Nanobody design against the UPF0235 protein tsr1994

This site posed the problem of covering hydrophobic side chains while accommodating the charges and exposed backbone groups among them. It lay across helices, strands and loops of the UPF0235 protein tsr1994 from Thermosynechococcus vestitus, and the binder was a nanobody (VHH). All structures and binding effects described here were computed, and none was measured in an experiment.

Target sequence: MGKKHVIVKPNARQASVSITPAGQLLVTVRAPASDGQANQELIALLAAYFGVPKSRIQLVKGHTSRHKVIELLD

Starting nanobody: EVQLLESGGGEVQPGGSLRLSCAASGFTLSDYPISWYRQAPGKQREWVSVIVDEDFISYAESVKGRFTISRDNAKNTLYLQMSSLRAEDTAVYYCVRREINGPSYPDYVREYWGQGTLVTVKP

A model of the two together, with the target as the first chain:
């Protein structure tokens, strides 16, 4: 099971997910950064992007940072 | 035009092996997570596996240890190596690309599905 570096931009007009040439995920979320709202939207977007249930997405590092690490749980 | 074309399905005995292929055209396969789904007769579609890259892969519990997802980026092709096949693995198998970009649900989720390839595991 691997880990993926994610760069999150909150307060965007549009949600988006892309993969950078370095293999990171670049994610824009519409939610503000406060109270974990951006993290909640991030998990929802990644679940939709990967096609897996939200419960398989774990934010393991960077809960208060734009630079985050996620993993897919078994 | 984005296209996904599955192949490699067929009939197999219990305990047997098959390798499914998903040829992608109109996009670079390594730029997107690609999933395998399956649909057994009379059942809803079921997620099987996803690859984001070679170090970031996940499987449904029902196939873990028996199925291996992989890709050949030079051929722009995704694979599903299936082994230790069981009757409950009988299904049409699809590869699926998803895209997130847009202002609102559901418009920010786009899905691209292949036509599917049938796998039949004989009783």
């Amino acid at each position: 099971m691997g880990k993926k570096h994610v760069i999150v931009k909150p307060n965007a007009r549009q949600a988006s997910v892309s993969i950078t040439p370095a293999g990171q995920l670049l994610v824009t979320v519409r939610a503000p950064a406060s109270d974990g709202q951006a993290n909640q939207e991030l998990i929802a977007l990644l679940a939709a992007y990967f096609g897996v249930p939200k419960s398989r997405i774990q934010l393991v590092k960077g809960h208060t940072s734009r630079h985050k690490v996620i993993e897919l749980l078994d | 035009e984005v296209q996904l074309l599955e192949s490699g399905g067929g009939e197999v005995q219990p305990g047997g092996s098959l390798r499914l292929s998903c040829a992608a055209s109109g996009f670079t396969l390594s730029d997107y997570p690609i999933s395998w789904y399956r649909q057994a007769p009379g059942k809803q579609r079921e997620w099987v596996s996803v690859i984001v890259d070679e170090d970031f892969i996940s499987y449904a519990e029902s196939v873990k240890g028996r199925f291996t997802i992989s890709r050949d980026n030079a051929k722009n092709t995704l694979y599903l190596q299936m082994s230790s096949l069981r009757a409950e693995d009988t299904a049409v198998y699809y590869c699926v690309r998803r895209e997130i970009n847009g202002p609102s649900y559901p418009d920010y989720v786009r899905e691209y599905w292949g036509q599917g390839t049938l796998v039949t595991v004989k009783p």

Residues are numbered sequentially along each chain, not by an antibody scheme. Each candidate was made from, and compared with, the best design up to that point, called the reference. All edits were in the binder.

Candidate 1. P103E replaced a CDR3 proline whose backbone was hydrogen-bonded to target R30. The modelled interaction stayed about the same, and the edit was not kept. E103 only grazed target Q14, while binder G102 took over the bond to R30 and binder V109 replaced I100 against target A48. The loop apparently traded contacts without a net gain.

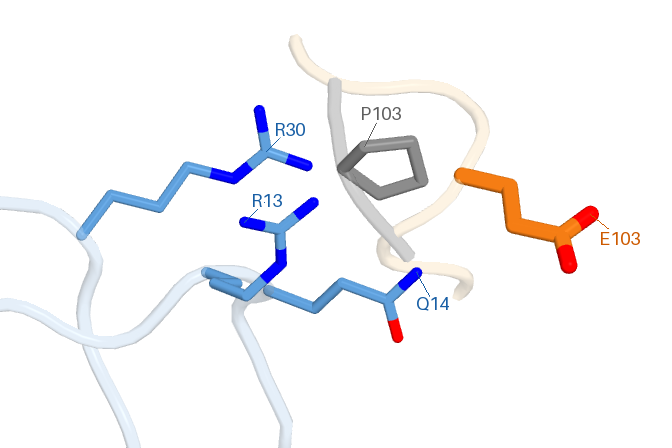
P103E near target R13, Q14 and R30, with the old side chain in gray, the new one in orange and target residues in blue. These views use one predicted model apiece and draw its polar contacts as dashes; the text counts only contacts that most of the models share.

Candidate 2. G102D put an acidic side chain on a CDR3 glycine that shared a backbone hydrogen bond with target A15. The modelled interaction got weaker, and no reliable binding arrangement emerged. Glycine takes little room and allows unusual backbone angles, either of which this loop may have needed.

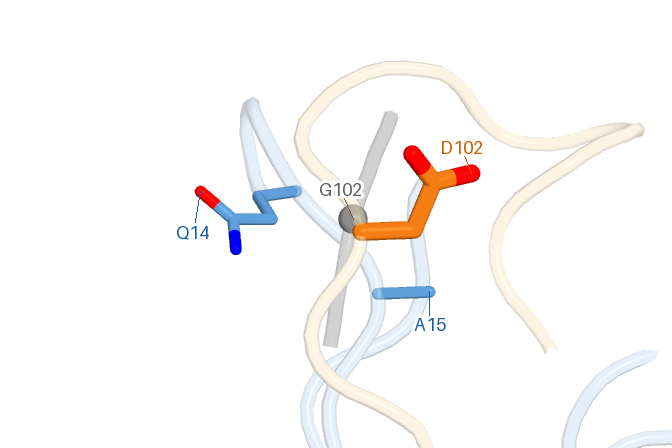
G102D beside target Q14 and A15.

Candidate 3. V52W enlarged a CDR2 valine that rested against target F50. The result was a much weaker modelled interaction. The binder could not be placed with confidence, plausibly because the indole ring was too big for a space that suited valine.

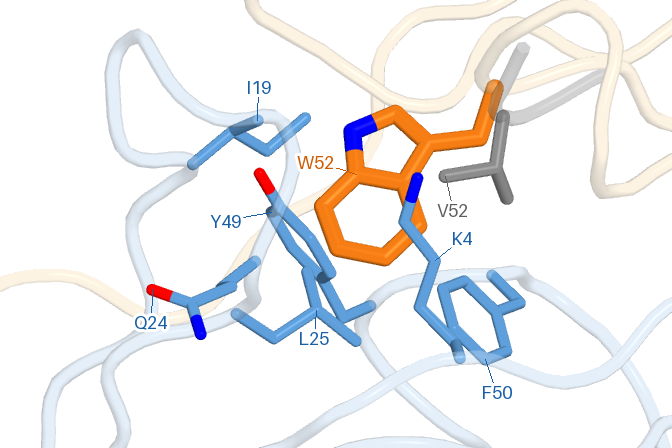
V52W laid onto the reference pose, among target K4, I19, Y49 and F50.

Candidate 4. F56E/S58V/S104Y altered two loops. In CDR2, F56 had lain against target G2, K3, K4, F50, I70, E71 and L72, and S58 had hydrogen-bonded to target R56 and touched L72. In CDR3, S104 had only brushed target R30. The modelled interaction became much weaker, with no dependable pose. Exchanging a well-packed aromatic ring for a carboxylate was a plausible cause, but the three effects could not be separated.

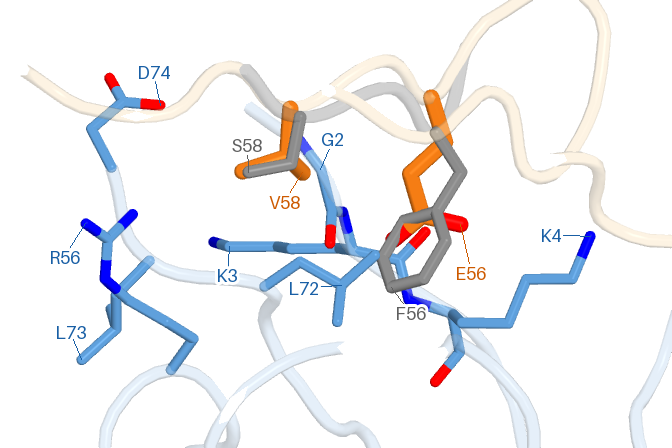
F56E and S58V with target G2, K3, K4, R56 and L72.

Candidate 5. D107W replaced a CDR3 aspartate that had no persistent contact with the target. The modelled interaction got stronger, and this candidate became the reference. W107 settled against target A15 and the helix residues A44, L45 and A48, and binder Y105 reached target R30. Binder I100 left target A48, and the backbone bonds from binder G102 and P103 were lost. Small alanines beside a leucine offer a shallow nonpolar bed for an indole, and covering it probably outweighed those losses.

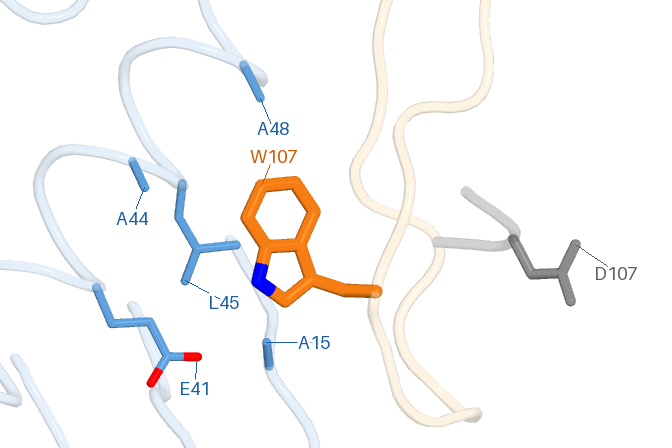
D107W with target A15, E41, A44, L45 and A48, the old binder laid onto the new pose.

Candidate 6. P103A removed the CDR3 proline, which by then leaned on target Q14. A stronger modelled interaction followed, and the edit was carried forward. A103 hardly reached Q14, while in CDR2 binder D55 gained a backbone hydrogen bond with target G2. Releasing the proline's constraint may have let the binder settle differently, although the local contacts did not explain the gain.

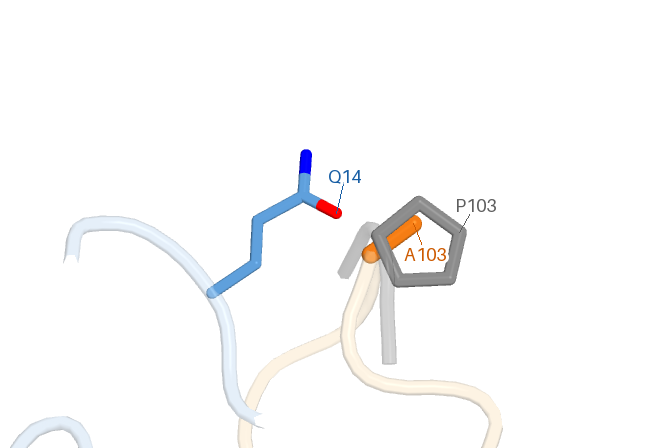
P103A next to target Q14.

Candidate 7. S58N lengthened the CDR2 serine that hydrogen-bonded to target R56. This weakened the modelled interaction. N58 kept that bond, packed against target L72 and added a hydrogen bond to the backbone of target L73. The added contacts left the decline unexplained.

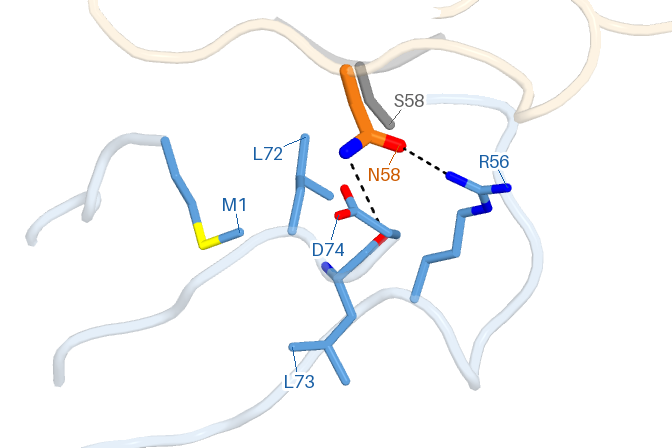
S58N with target M1, R56, L72, L73 and D74.

Candidate 8. S58D placed a negative charge at the same serine, the partner of target R56. The modelled interaction got much weaker. D58 formed a salt bridge with R56 and touched target L72, but it also sat close to target D74. Binder D55 and Y59 lost their backbone bonds to target G2 and R56, and binder K64 stopped packing against D74. Repulsion between the carboxylates likely cost more than the salt bridge returned.

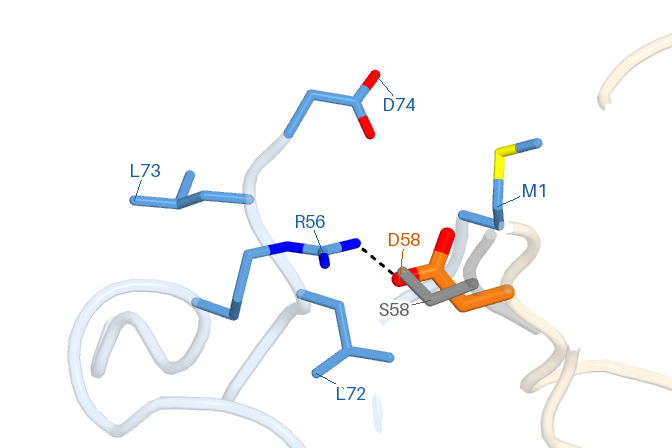
S58D among target R56, L72, L73 and D74.

Candidate 9. Y32L/V50N/S58W changed a CDR1 tyrosine that skimmed target I19 and Y49, a CDR2 valine in light contact with target F50, V52 and L72, and the serine bonded to target R56. Together they made the modelled interaction much weaker. L32 grazed target Y49, N50 bonded to the backbone of target F50, and W58 lay on L72 without bonding to R56. Binder G102 regained backbone bonds, but binder D55 and Y59 lost theirs. Disturbed CDR2 hydrogen bonding may have mattered, though no single edit could be blamed.

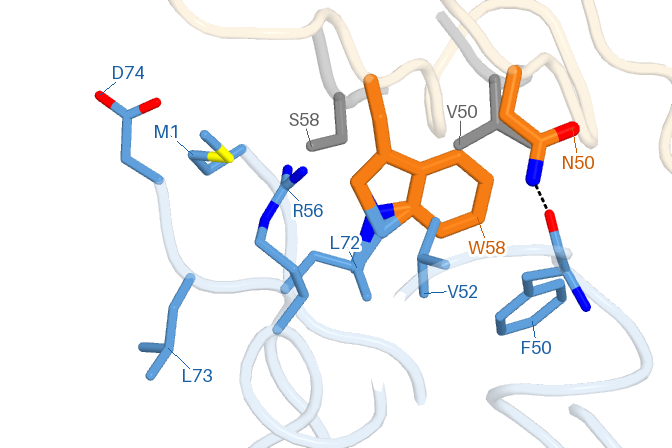
S58W and V50N with target F50, V52, R56 and L72.

Candidate 10. D55S removed the charge from a CDR2 residue whose backbone bonded to that of target G2. The modelled interaction was essentially unchanged, so the reference stood. S55 made the same bond, which suggested that the side chain mattered little here.

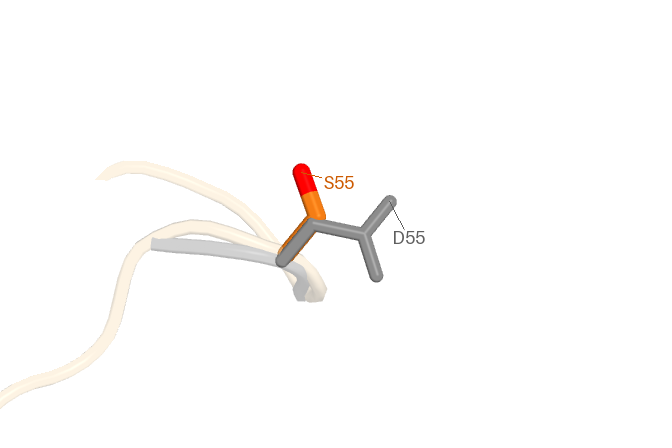
Close-up of D55S in the binder.

Candidate 11. R98K exchanged a CDR3 arginine that lay against target Y49 and G51 and hydrogen-bonded to the backbone of target A48. The modelled interaction came out much weaker. K98 retained only the G51 contact, and binder D55 lost its bond to target G2. Positive charge alone seemed insufficient, probably because lysine lacks the flat surface and multiple hydrogen-bond directions of a guanidinium group.

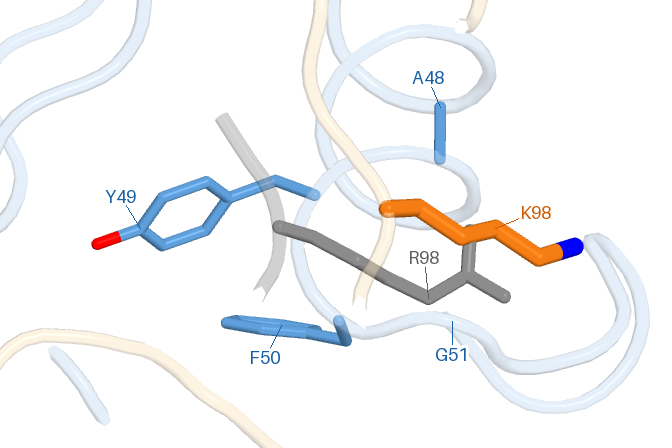
R98K beside target A48, Y49, F50 and G51.

Candidate 12. R98P/G102Y/Y105H changed that same arginine, a glycine lightly touching target Q14, A15 and R30, and a tyrosine resting on R30. The modelled interaction was much weaker, and the complex had no trustworthy pose. Losing the arginine contacts or reshaping CDR3 would each fit earlier results, but this candidate could not distinguish them.

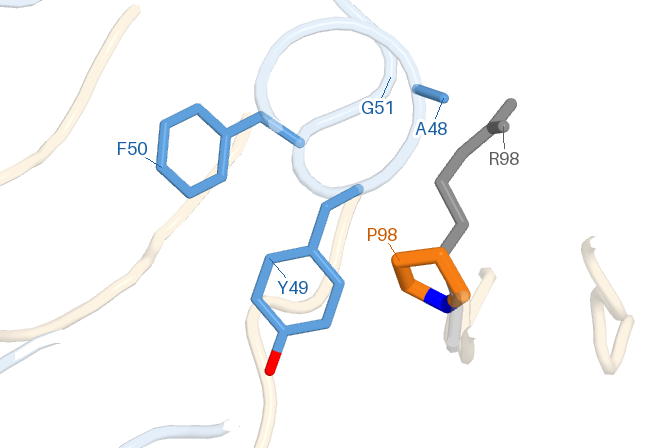
R98P laid onto the reference pose, with target A48, Y49, F50 and G51.

Candidate 13. W107E substituted glutamate for the tryptophan covering target A15, A44, L45 and A48. The modelled interaction weakened sharply. E107 found no lasting partner, and binder R98, I100 and Y105 lost their packing against target Y49, L45 and R30, respectively. Like the original aspartate, glutamate appeared ill suited to this nonpolar patch, and the wider losses suggested that tryptophan also steadied the loop.

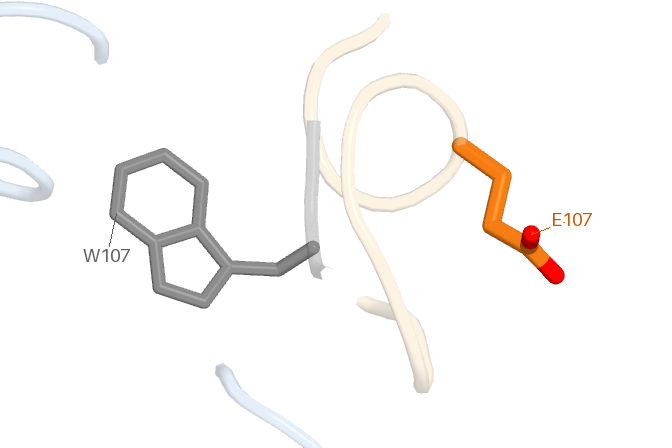
W107E, with the old binder laid onto the new pose.

Candidate 14. D55S/I57Y/S58N combined three CDR2 edits. D55 had shared a backbone bond with target G2, I57 had just reached target M1, and S58 had bonded to target R56. The modelled interaction grew stronger, and all three edits entered the reference. Y57 formed a backbone-to-backbone hydrogen bond with M1, and N58 bonded to R56 while packing against target L72. S55 kept only glancing contacts, and binder F56 left target E71. Alone, D55S had been neutral and S58N unfavorable, so the new residue at 57 may have changed their setting. I57Y was never tried singly, however, and the gain could be assigned only to the combination.

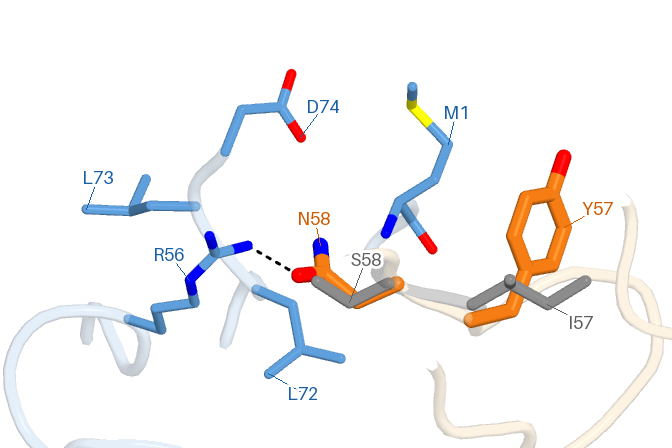
S58N and I57Y with target M1, R56, L72, L73 and D74.

Candidate 15. Y57V/R98M/W107L replaced the tyrosine bonded to target M1, the arginine against target Y49 and G51, and the tryptophan on target A15, A44, L45 and A48. A much weaker modelled interaction resulted, without a credible pose. Aliphatic side chains apparently could not stand in for this set of flat groups, although the share of each edit was unknown.

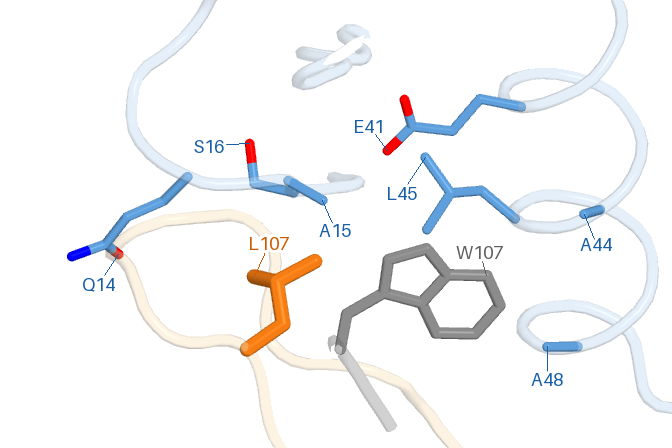
W107L laid onto the reference pose, near target A15, A44, L45 and A48.

Candidate 16. G102K added a long, positive side chain where glycine had faintly contacted target Q14 and A15. The modelled interaction got much weaker. K102 appeared at another part of the site, packing against target L72, bonding to its backbone and forming a salt bridge with target D74. Binder K64 lost its own bridge to D74, and binder V50 and R98 came off target F50 and Y49. The new contacts seemed to require a rearrangement that sacrificed established ones.

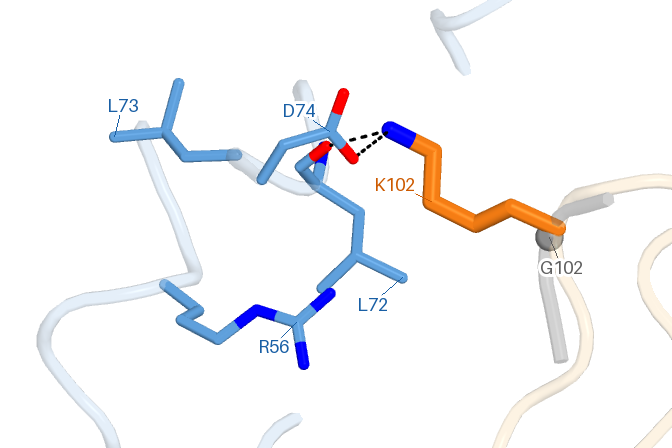
G102K with target R56, L72, L73 and D74, the old binder laid onto the new pose.

Candidate 17. Y57T/W107D/V109I changed the tyrosine bonded to target M1, the tryptophan on the target helix, and a CDR3 valine against target A48. The modelled interaction became much weaker. T57 merely brushed target L72, D107 had no stable contact, and I109 stayed on A48. Binder N58, I100 and G102 gained hydrogen bonds to the target backbone, while binder R98 and Y105 lost packing against target Y49 and R30. The pattern resembled W107E, consistent with a cost for uncovering the helix, though the other edits may have contributed.

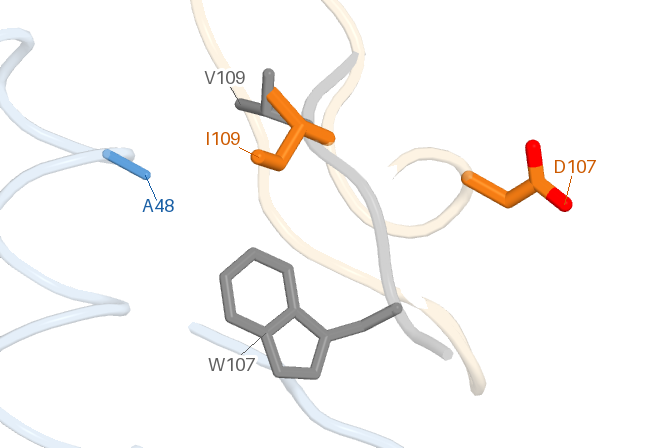
W107D and V109I near target A48, the old binder laid onto the new pose.

The best design overall was candidate 14, which carried D55S/I57Y/S58N/P103A/D107W. Its modelled interaction was much stronger than that of the starting nanobody, and its interface was predicted with moderate confidence.

Final nanobody: EVQLLESGGGEVQPGGSLRLSCAASGFTLSDYPISWYRQAPGKQREWVSVIVDESFYNYAESVKGRFTISRDNAKNTLYLQMSSLRAEDTAVYYCVRREINGASYPWYVREYWGQGTLVTVKP

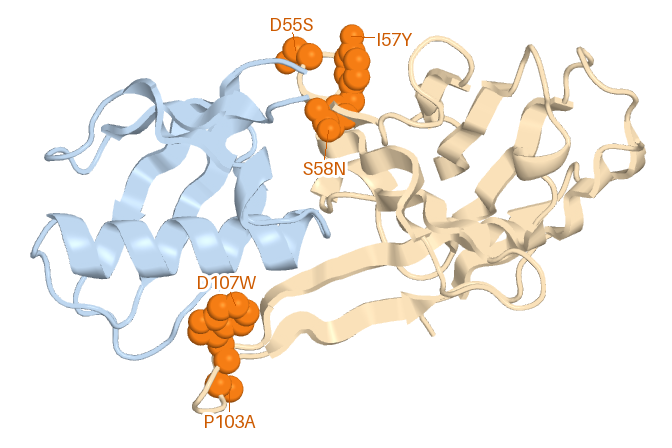
The final complex, with the target in pale blue, the binder in pale orange and the side chains that differ from the start as orange spheres.

The predictions favored a binder that covered the target's nonpolar surface with both CDR3 and CDR2. In CDR3, that meant a large aromatic at 107 over target A15, A44, L45 and A48, and arginine at 98 against target Y49 and G51, supported by binder I100, Y105 and V109. Glycine was preferred at 102, and alanine over proline at 103. In CDR2, the favored design kept a compact hydrophobe at 52 and an aromatic at 56 against target F50, with serine, tyrosine and asparagine at 55, 57 and 58 taken as a set. Salt bridges from binder D53 and K64 to target K4 and D74 were present at both the start and the end, but neither position was edited.

The predictions disfavored acids at 107 or at 58 near target D74, great bulk at 52, charged replacements for G102, and even the conservative change to lysine at 98. They also did not reward new hydrogen bonds or salt bridges that came with the loss of packing around target Y49 and F50.